Substitutions in a nanobody against a DUF309 protein

The starting design is a 115-residue nanobody (VHH), modelled with its CDR2 and CDR3 loops against a mostly helical surface of its target, a DUF309 domain-containing protein from Bacillaceae. None of these binders was made or tested; all structures and binding effects are predictions.

Target sequence: MYPEEYIQYLVHFHADRDYFECHEVLEEYWKEADPRNKDSVWVGLILFAVSAYHHRRGNFKGAERTLRKSRSILDKVPLQLKELGISAREFTLLISGRLEGIAKGEPYSSPFIPLADHELASLCIRTAESLGLVWGSPSDLSDRMLIHRHSMRDRTDVILERKAAWDARNDTE

Starting binder sequence: QLQLVESGGGLVQAGGSMRLSCAASRNISGYLVGWHRQAPGKQRELVAKIYLRRTIYADSVKGRFTISRDNTKNTVYLQMNSLKVEDTAVYYCAAGQLSGPFAYWGQGTQVTVSS

Folding the sequences together gives this model.
Amino acid sequence: MYPEEYIQYLVHFHADRDYFECHEVLEEYWKEADPRNKDSVWVGLILFAVSAYHHRRGNFKGAERTLRKSRSILDKVPLQLKELGISAREFTLLISGRLEGIAKGEPYSSPFIPLADHELASLCIRTAESLGLVWGSPSDLSDRMLIHRHSMRDRTDVILERKAAWDARNDTE
Amino acid sequence: QLQLVESGGGLVQAGGSMRLSCAASRNISGYLVGWHRQAPGKQRELVAKIYLRRTIYADSVKGRFTISRDNTKNTVYLQMNSLKVEDTAVYYCAAGQLSGPFAYWGQGTQVTVSS
Repeated sequence: MYPEEYIQYLVHFHADRDYFECHEVLEEYWKEADPRNKDSVWVGLILFAVSAYHHRRGNFKGAERTLRKSRSILDKVPLQLKELGISAREFTLLISGRLEGIAKGEPYSSPFIPLADHELASLCIRTAESLGLVWGSPSDLSDRMLIHRHSMRDRTDVILERKAAWDARNDTE
Repeated sequence: QLQLVESGGGLVQAGGSMRLSCAASRNISGYLVGWHRQAPGKQRELVAKIYLRRTIYADSVKGRFTISRDNTKNTVYLQMNSLKVEDTAVYYCAAGQLSGPFAYWGQGTQVTVSS
């Protein structure tokens, strides 16, 4: 049986590509379940989503830095990945391939975490469908709230020293 | 233990509007929250549900009902417009985990639409 927060992470990661919510839901769980453990499998999964967030925004340095930290953690916990229904071998290959792509400046593409547990995958698919989402959908790059969610919240929104940022370039709001 | 209390029901003429409120005893921002209704002699049915920024409506209420949430007040609303006699029912607020059933239920509030 999997934690509800892990199910939420997988659904957000694969169905609506809300990597900010992926970070939020697992961070709350991690601080309750395994506080202060910086090498926790949960931290590794959080950083994987954070890397995708940065890559999608064109922040290649942030994407590379967070993915390297994710890899260093997840390489140490292959049994925990297996217990979470993840193919550790395939996930390692995915991470290494994405690091190479980021280093070469390749554009973002929406990743798939390799789920080996078919019952887990079926549950996540049904959960996504119950929300009107399609499992495996690519990121909606036109959804500014999705793409810039953290930035729009964290900027006290003056953000703009200028106005030209209406919708895309406006920090007053 | 999460407690849910509905309010706002009553009698309204067909074509009218009414807003239901569901007050939660604590933070529900991470919950799937839904409004259900049960008309006399019928099974309880989902009317609308909300999870984060996503809303889902039953076909029979699309375009007439709007579910919304104010997390600072731990409250979920159901705005009901263009009410029909067929909307007469006891309306229940419910909450649960995204991947599981609705585990928490309010006691219900009666909505009666007269012609």

Numbering is sequential along each chain and follows no antibody scheme. In the binder's CDR2, Tyr51 hydrogen-bonds to target Gln8 and His12, and Lys49 to the backbone of target Ser130. Binder Leu52 rests on target Glu21, and binder Ile56 on target Leu131, while binder Arg53 and Arg54 form salt bridges with target Asp18 and Asp16, respectively. In CDR3, Gln97, Leu98 and Ser99 gather around target Glu4. Every substitution below is in the binder.

1. How should the p.Ile56Gln mutant rank against the starting design? Below it in predicted binding. Binder Ile56 lies against target Leu131, a pairing of nonpolar side chains, whereas the mutant cannot be placed reliably on the target. A polar amide is probably a poor cover for that leucine. Ile56 stays.

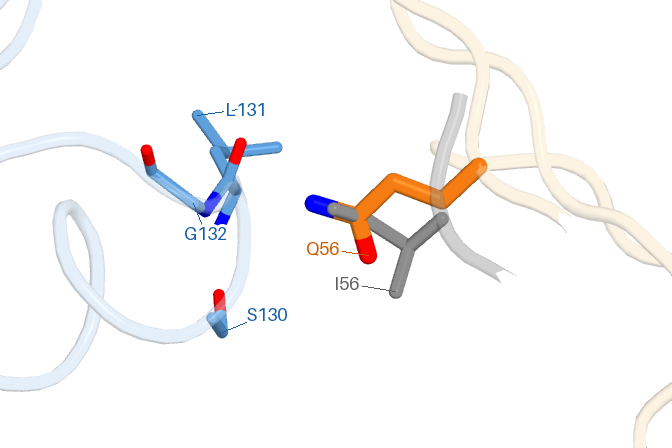
The p.Ile56Gln site, with the old side chain in gray, the new one in orange, and target Ser130, Leu131 and Gly132 in blue. Each close-up shows one of several predicted models, with close polar atoms joined by dashes; the description keeps to bonds found in a majority of the models.

2. Is the nanobody a worse binder after p.Tyr51Val? Yes, it is predicted to bind far worse than the starting design. Binder Tyr51 hydrogen-bonds to target Gln8 and His12 while its ring presses against target His12 and Leu131. With valine, no dependable binding arrangement emerges, plausibly because this short side chain offers neither the ring nor the hydroxyl.

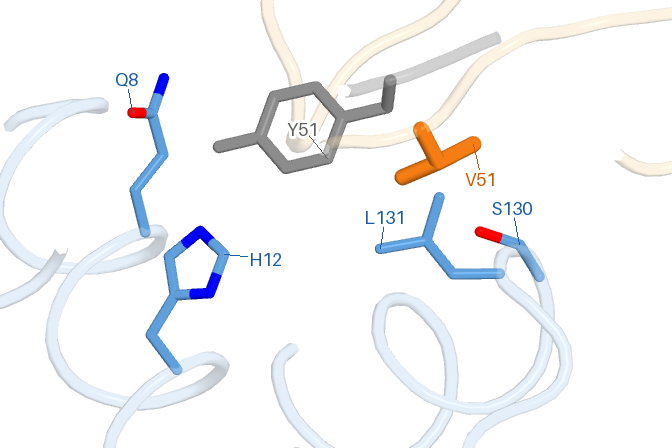
The p.Tyr51Val mutant laid onto the earlier design's pose, with target Gln8, His12, Ser130 and Leu131.

3. True or false: p.Leu98Ile would outperform the starting design. True, it is predicted to bind better. Like leucine, isoleucine in this CDR3 position makes a backbone hydrogen bond to target Glu4 and touches target Gln8 and Thr127, but it gives up the contact with target Leu131. The contacts do not explain the gain, though branching nearer the backbone may suit the loop's shape. Ile98 is carried forward.

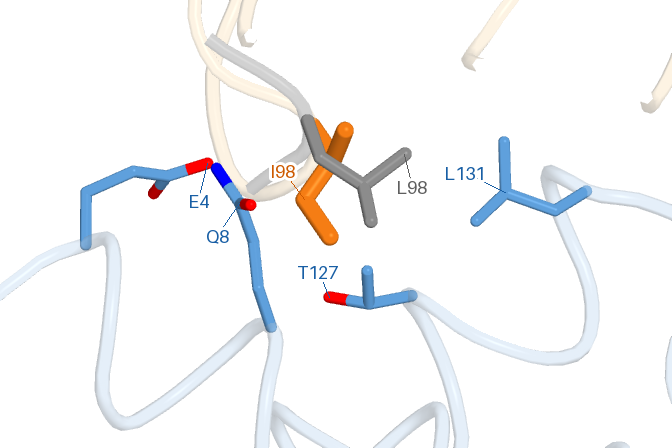
The p.Leu98Ile site with target Glu4, Gln8, Thr127 and Leu131.

4. Is p.Tyr51Lys likely to strengthen binding over the best design so far? No, it is predicted to weaken it greatly. Binder Tyr51 now nestles against target Gln8 as well as His12 and Leu131, with its hydrogen bonds intact, while the mutant's placement is uncertain. Lysine can donate hydrogen bonds, but a flexible, charged chain is probably ill suited to a site that holds a flat, neutral ring.

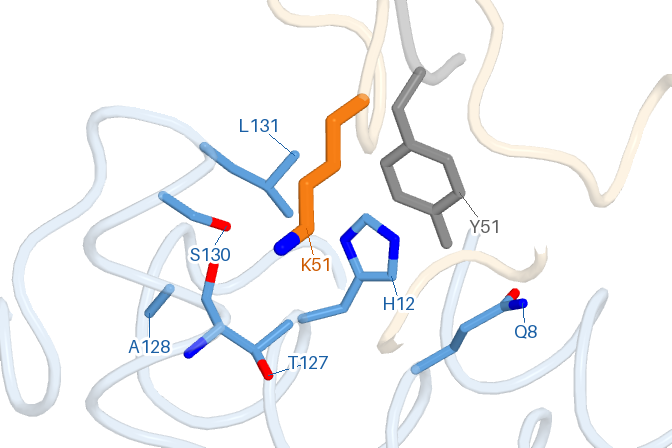
The p.Tyr51Lys mutant laid onto the earlier design's pose, with target residues including Gln8, His12 and Leu131.

5. Does p.Leu52Pro enhance affinity, reduce it or leave it unchanged? It sharply reduces predicted affinity relative to the best design so far. Binder Leu52 leans on target Glu21, and with proline the model finds no convincing fit. Proline restricts the backbone and lacks an amide hydrogen, so it may distort CDR2 and displace the neighbouring Tyr51 and Arg53.

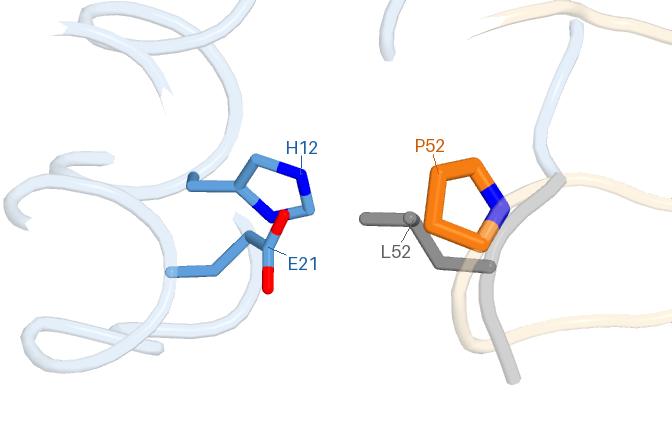
The p.Leu52Pro mutant laid onto the earlier design's pose, with target His12 and Glu21.

6. With p.Tyr51Phe, would the binder hold the target more firmly than the best design so far? No, it is expected to hold far less firmly. Phenylalanine keeps the ring but lacks the hydroxyl that bonds to target Gln8 and His12, and the complex is no longer modelled with confidence. So large a loss from so small a change suggests that the hydroxyl is central to the fit.

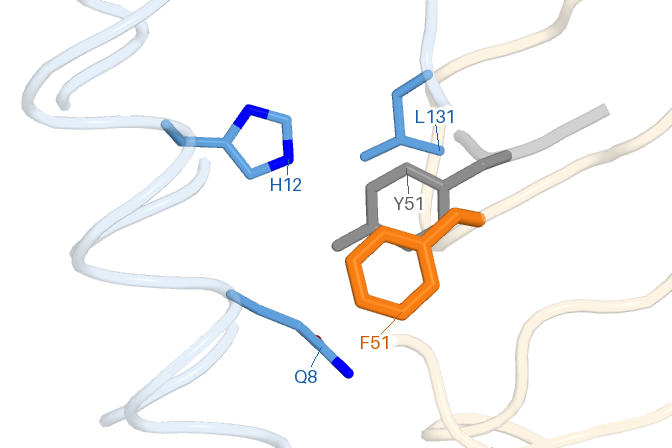
The p.Tyr51Phe site with target Gln8, His12 and Leu131.

7. Where should p.Gln97Lys rank against the best design so far? About level with it in predicted binding. Glutamine and lysine at this CDR3 position both rest against target Glu4. A positive charge beside a glutamate might seem useful, but no salt bridge appears, perhaps because the lysine tip remains in water. Gln97 is kept.

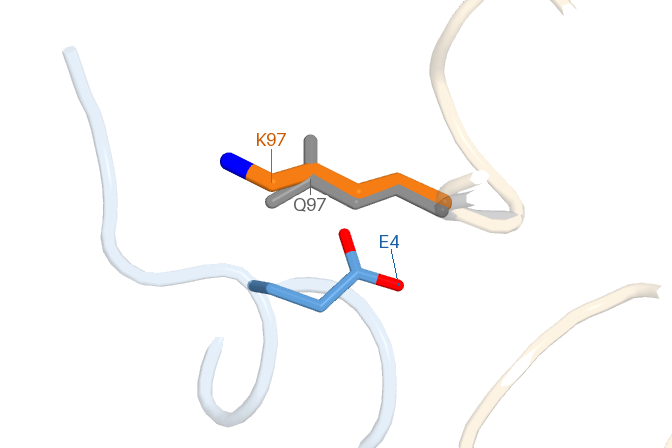
The p.Gln97Lys site with target Glu4.

8. Does p.Ile98Tyr make a worse binder than the best design so far? Yes, a far worse one by prediction. Binder Ile98 fits against target Gln8 and Thr127, with its backbone bonded to target Glu4; the tyrosine mutant has no well-defined position. The space between these helical residues probably accepts a compact aliphatic group more readily than a long aromatic one.

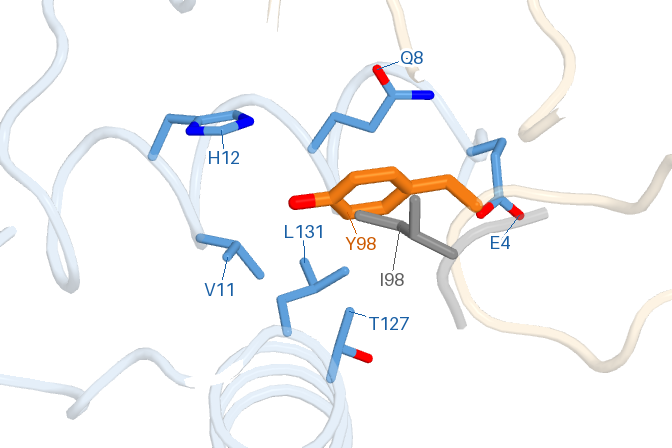
The p.Ile98Tyr site with target Glu4, Gln8, Val11, His12, Thr127 and Leu131.

9. True or false: p.Arg54Tyr would outperform the best design so far. True, and by a wide predicted margin. In that design, CDR2 residue Arg54 only lies against target Leu133, without the salt bridge it had at the start. Tyrosine keeps the leucine contact and both touches and hydrogen-bonds to target Asp16. Binder Arg53 also gains a salt bridge to that aspartate, although binder Ser99 loses its hydrogen bond to target Glu4. A ring with a polar tip seems well matched to this partly nonpolar, partly acidic patch. Tyr54 is carried forward with Ile98.

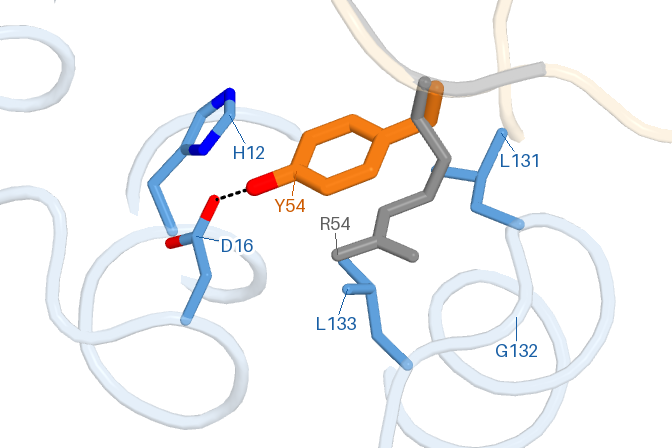
The p.Arg54Tyr site with target His12, Asp16, Leu131, Gly132 and Leu133.

10. Is p.Tyr54Phe likely to strengthen binding over the best design so far? No, it is expected to weaken it. Phenylalanine still contacts target Asp16 and Leu133 but cannot hydrogen-bond to the aspartate. Binder Ser99 regains its bond to target Glu4 without making up the difference, which suggests that the Tyr54 hydroxyl adds something beyond the ring's packing.

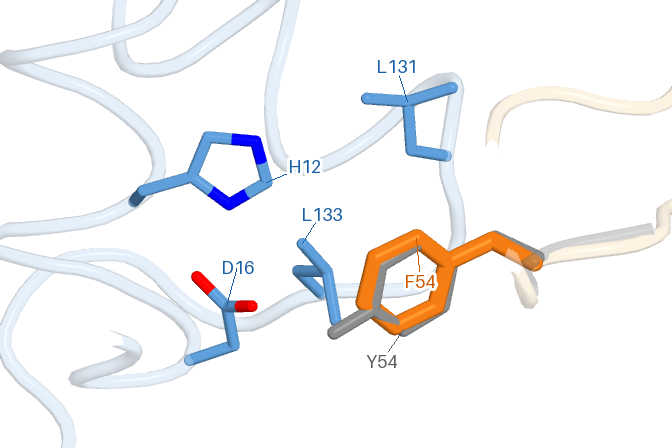
The p.Tyr54Phe site with target His12, Asp16, Leu131 and Leu133.

11. Is p.Tyr54Leu affinity-enhancing, affinity-reducing or affinity-neutral? It is computed to be affinity-reducing against the best design so far. Leucine reaches target Leu133 but loses all of tyrosine's contact with target Asp16. Binder Arg53 also loses its bridge to that aspartate, while the bond from binder Ser99 to target Glu4 returns. Covering only the nonpolar part of the patch appears insufficient, and Tyr54 stays.

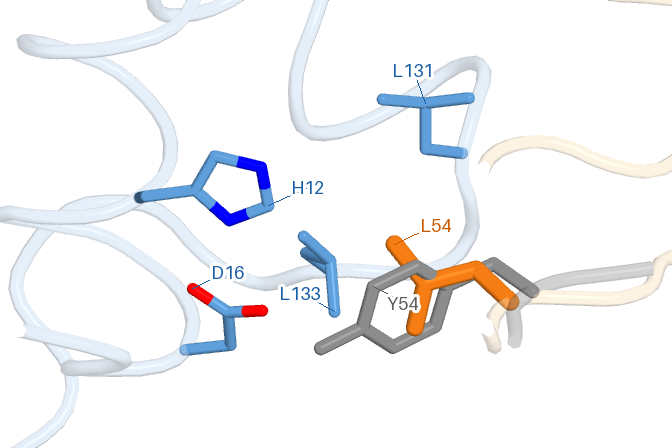
The p.Tyr54Leu site with target His12, Asp16, Leu131 and Leu133.

12. If the best design so far carried p.Ser29Arg, would it grip the target more firmly? Yes, more firmly, according to the prediction. Ser29, in CDR1, makes no lasting contact with the target, whereas arginine reaches target Glu21 and forms a salt bridge. It also approaches the like charge of target Arg149, but the attraction apparently outweighs that cost. Binder Ser99 recovers its bond to target Glu4 as well. Arg29 is carried forward with Tyr54 and Ile98.

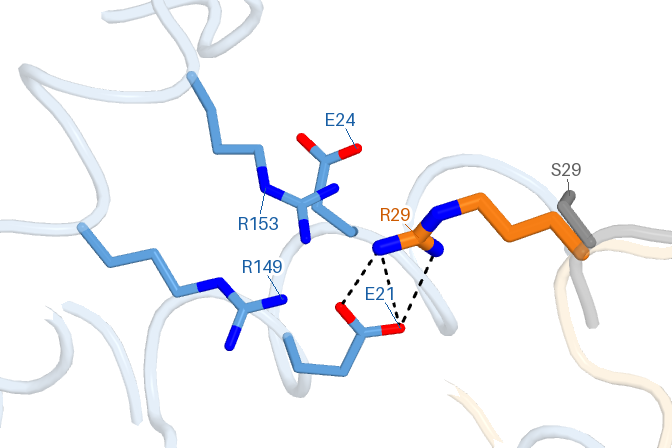
The p.Ser29Arg site with target Glu21, Glu24, Arg149 and Arg153.

13. How should p.Leu52Phe rank against the best design so far? Roughly level in predicted binding. Leucine touches only target Glu21, while the larger ring also meets target His12 and Asp18. Elsewhere, binder Ile98 picks up target Ile7, binder Arg29 is no longer close to target Arg149, and binder Ser99 loses its bond to target Glu4. These changes may offset one another; broader contact need not mean a better design. Leu52 is kept.

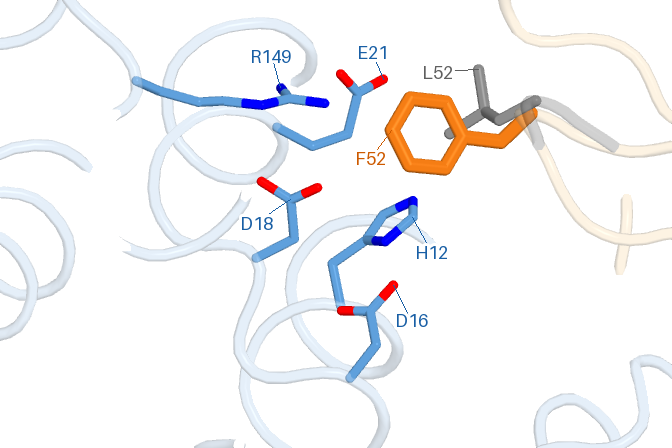
The p.Leu52Phe site with target His12, Asp16, Asp18, Glu21 and Arg149.

14. With Arg29, Tyr54 and Ile98 in place, is the nanobody a worse binder after p.Tyr51Val? Yes, it is predicted to bind far worse than the best design so far. Valine removes the side chain that bonds to target Gln8 and His12 and lies against target Leu131, and again no trustworthy complex results. The gains elsewhere do not seem to reduce the dependence on Tyr51.

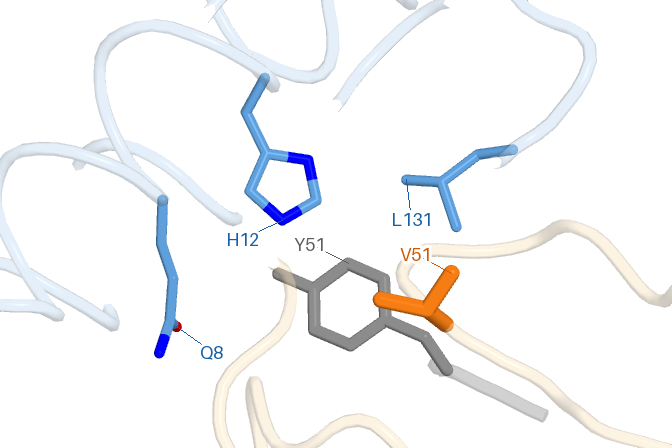
The p.Tyr51Val site with target Gln8, His12 and Leu131.

15. True or false: p.Arg29Lys would outperform the best design so far. False, the two are predicted to roughly tie. Binder Arg29 pairs with target Glu21 close to target Arg149, while lysine pairs with target Glu24 and avoids that like charge. A long, positive side chain reaching either glutamate seems to be enough. Arg29 stays.

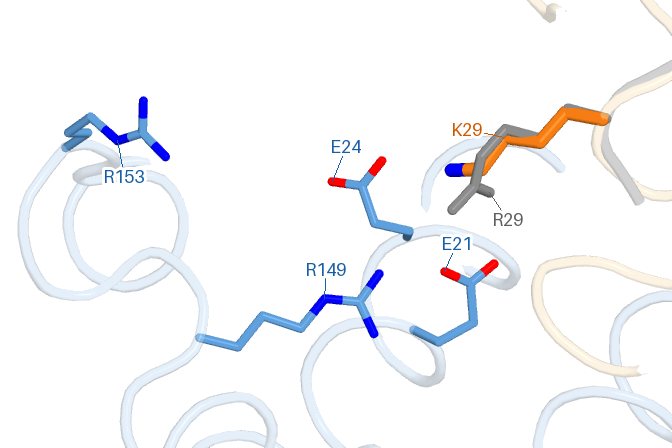
The p.Arg29Lys site with target Glu21, Glu24, Arg149 and Arg153.

16. Is p.Gly30Glu likely to strengthen binding over the best design so far? No, the prediction is weaker binding. The backbone at this CDR1 position hydrogen-bonds to target Gln8 in both versions. The new side chain adds contact with target Val25 but brings a negative charge near target Glu21 and Glu28. Repulsion is the likely cost, possibly along with the loss of glycine's backbone freedom.

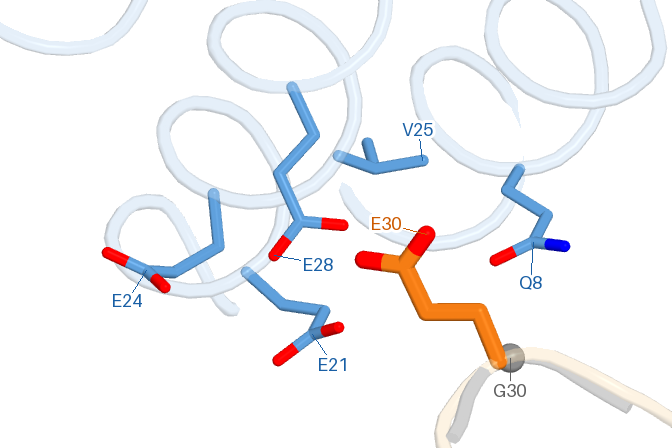
The p.Gly30Glu site with target Gln8, Glu21, Glu24, Val25 and Glu28.

17. Does p.Arg53Asp raise affinity, lower it or make no difference? It lowers predicted affinity far below that of the best design so far. Binder Arg53 forms salt bridges with target Asp16 and Asp18, despite lying near target Arg149. With aspartate, the model cannot settle how the nanobody sits. A short, negative side chain presumably turns attraction to those aspartates into repulsion.

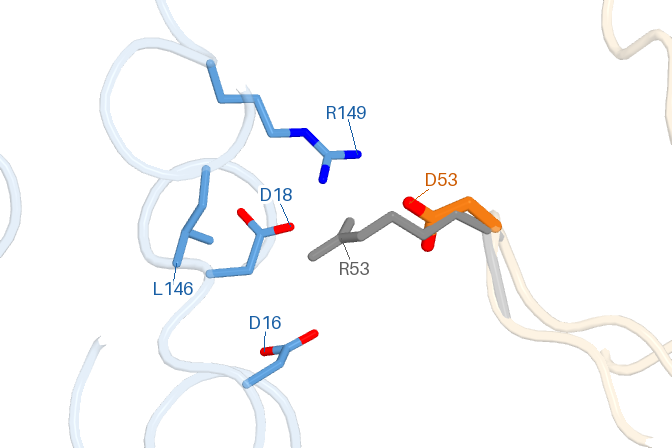
The p.Arg53Asp mutant laid onto the earlier design's pose, with target Asp16, Asp18, Leu146 and Arg149.

18. Given p.Tyr54Arg, would the binder hold on more firmly than the best design so far? No, its predicted hold is far weaker. Arginine keeps the contact with target Leu133 and replaces tyrosine's hydrogen bond and packing at target Asp16 with a salt bridge. Binder Ile98 gains contact with target Leu131, but binder Arg53 loses its own bridge to target Asp16. The adjacent arginines may compete for an aspartate that tyrosine and arginine can share. Tyr54 is retained.

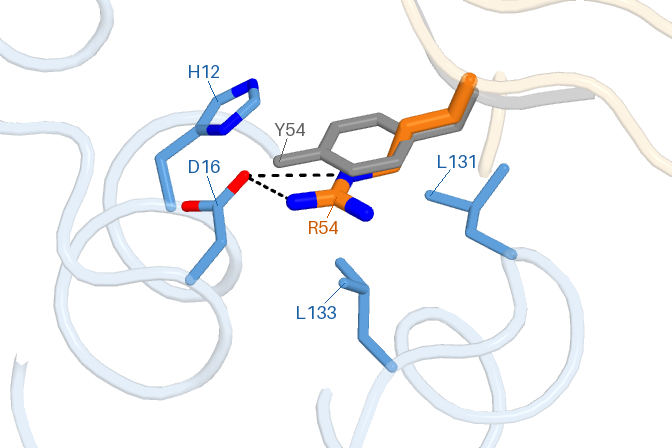
The p.Tyr54Arg site with target His12, Asp16, Leu131 and Leu133.

The best design overall is p.Ser29Arg + p.Arg54Tyr + p.Leu98Ile. It is predicted to bind far better than the starting design, and its interface is modelled with confidence.

Final binder sequence: QLQLVESGGGLVQAGGSMRLSCAASRNIRGYLVGWHRQAPGKQRELVAKIYLRYTIYADSVKGRFTISRDNTKNTVYLQMNSLKVEDTAVYYCAAGQISGPFAYWGQGTQVTVSS

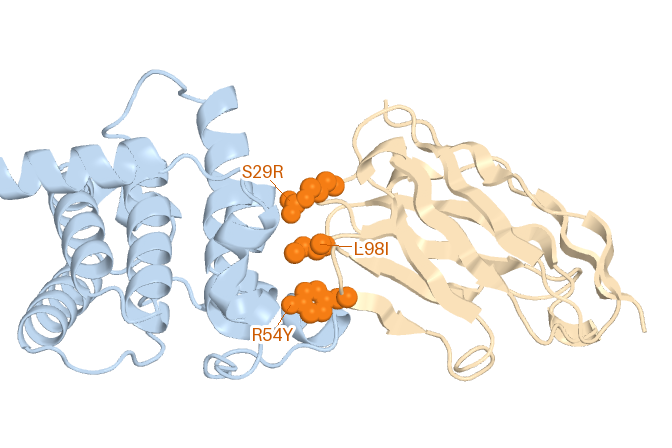
The whole final complex, with the target in pale blue, the binder in pale orange and the side chains that differ from the start as orange spheres.

Against this target, the predictions favor an interface built around the binder's CDR2. Position 51 calls for tyrosine, with its ring against target Leu131 and its hydroxyl bonded to target Gln8 and His12; even phenylalanine falls far short. Arginine at 53 suits target Asp16 and Asp18, and tyrosine at 54 spans target Asp16 and Leu133 better than phenylalanine, leucine or arginine. Position 56 favors nonpolar isoleucine over glutamine, while 52 accepts leucine or phenylalanine.

In the binder's other loops, the predictions favor compact isoleucine at 98 and arginine or lysine at 29, within reach of target Glu21 or Glu24. Position 97 takes glutamine or lysine about equally well. Binder Lys49 and Ser99 also make hydrogen bonds, but neither was substituted, so their importance is unknown. The changes to avoid are replacing either interface tyrosine, putting proline at 52 or a bulky ring at 98, and placing a negative charge at 30 or 53, where it faces the target's own acidic residues.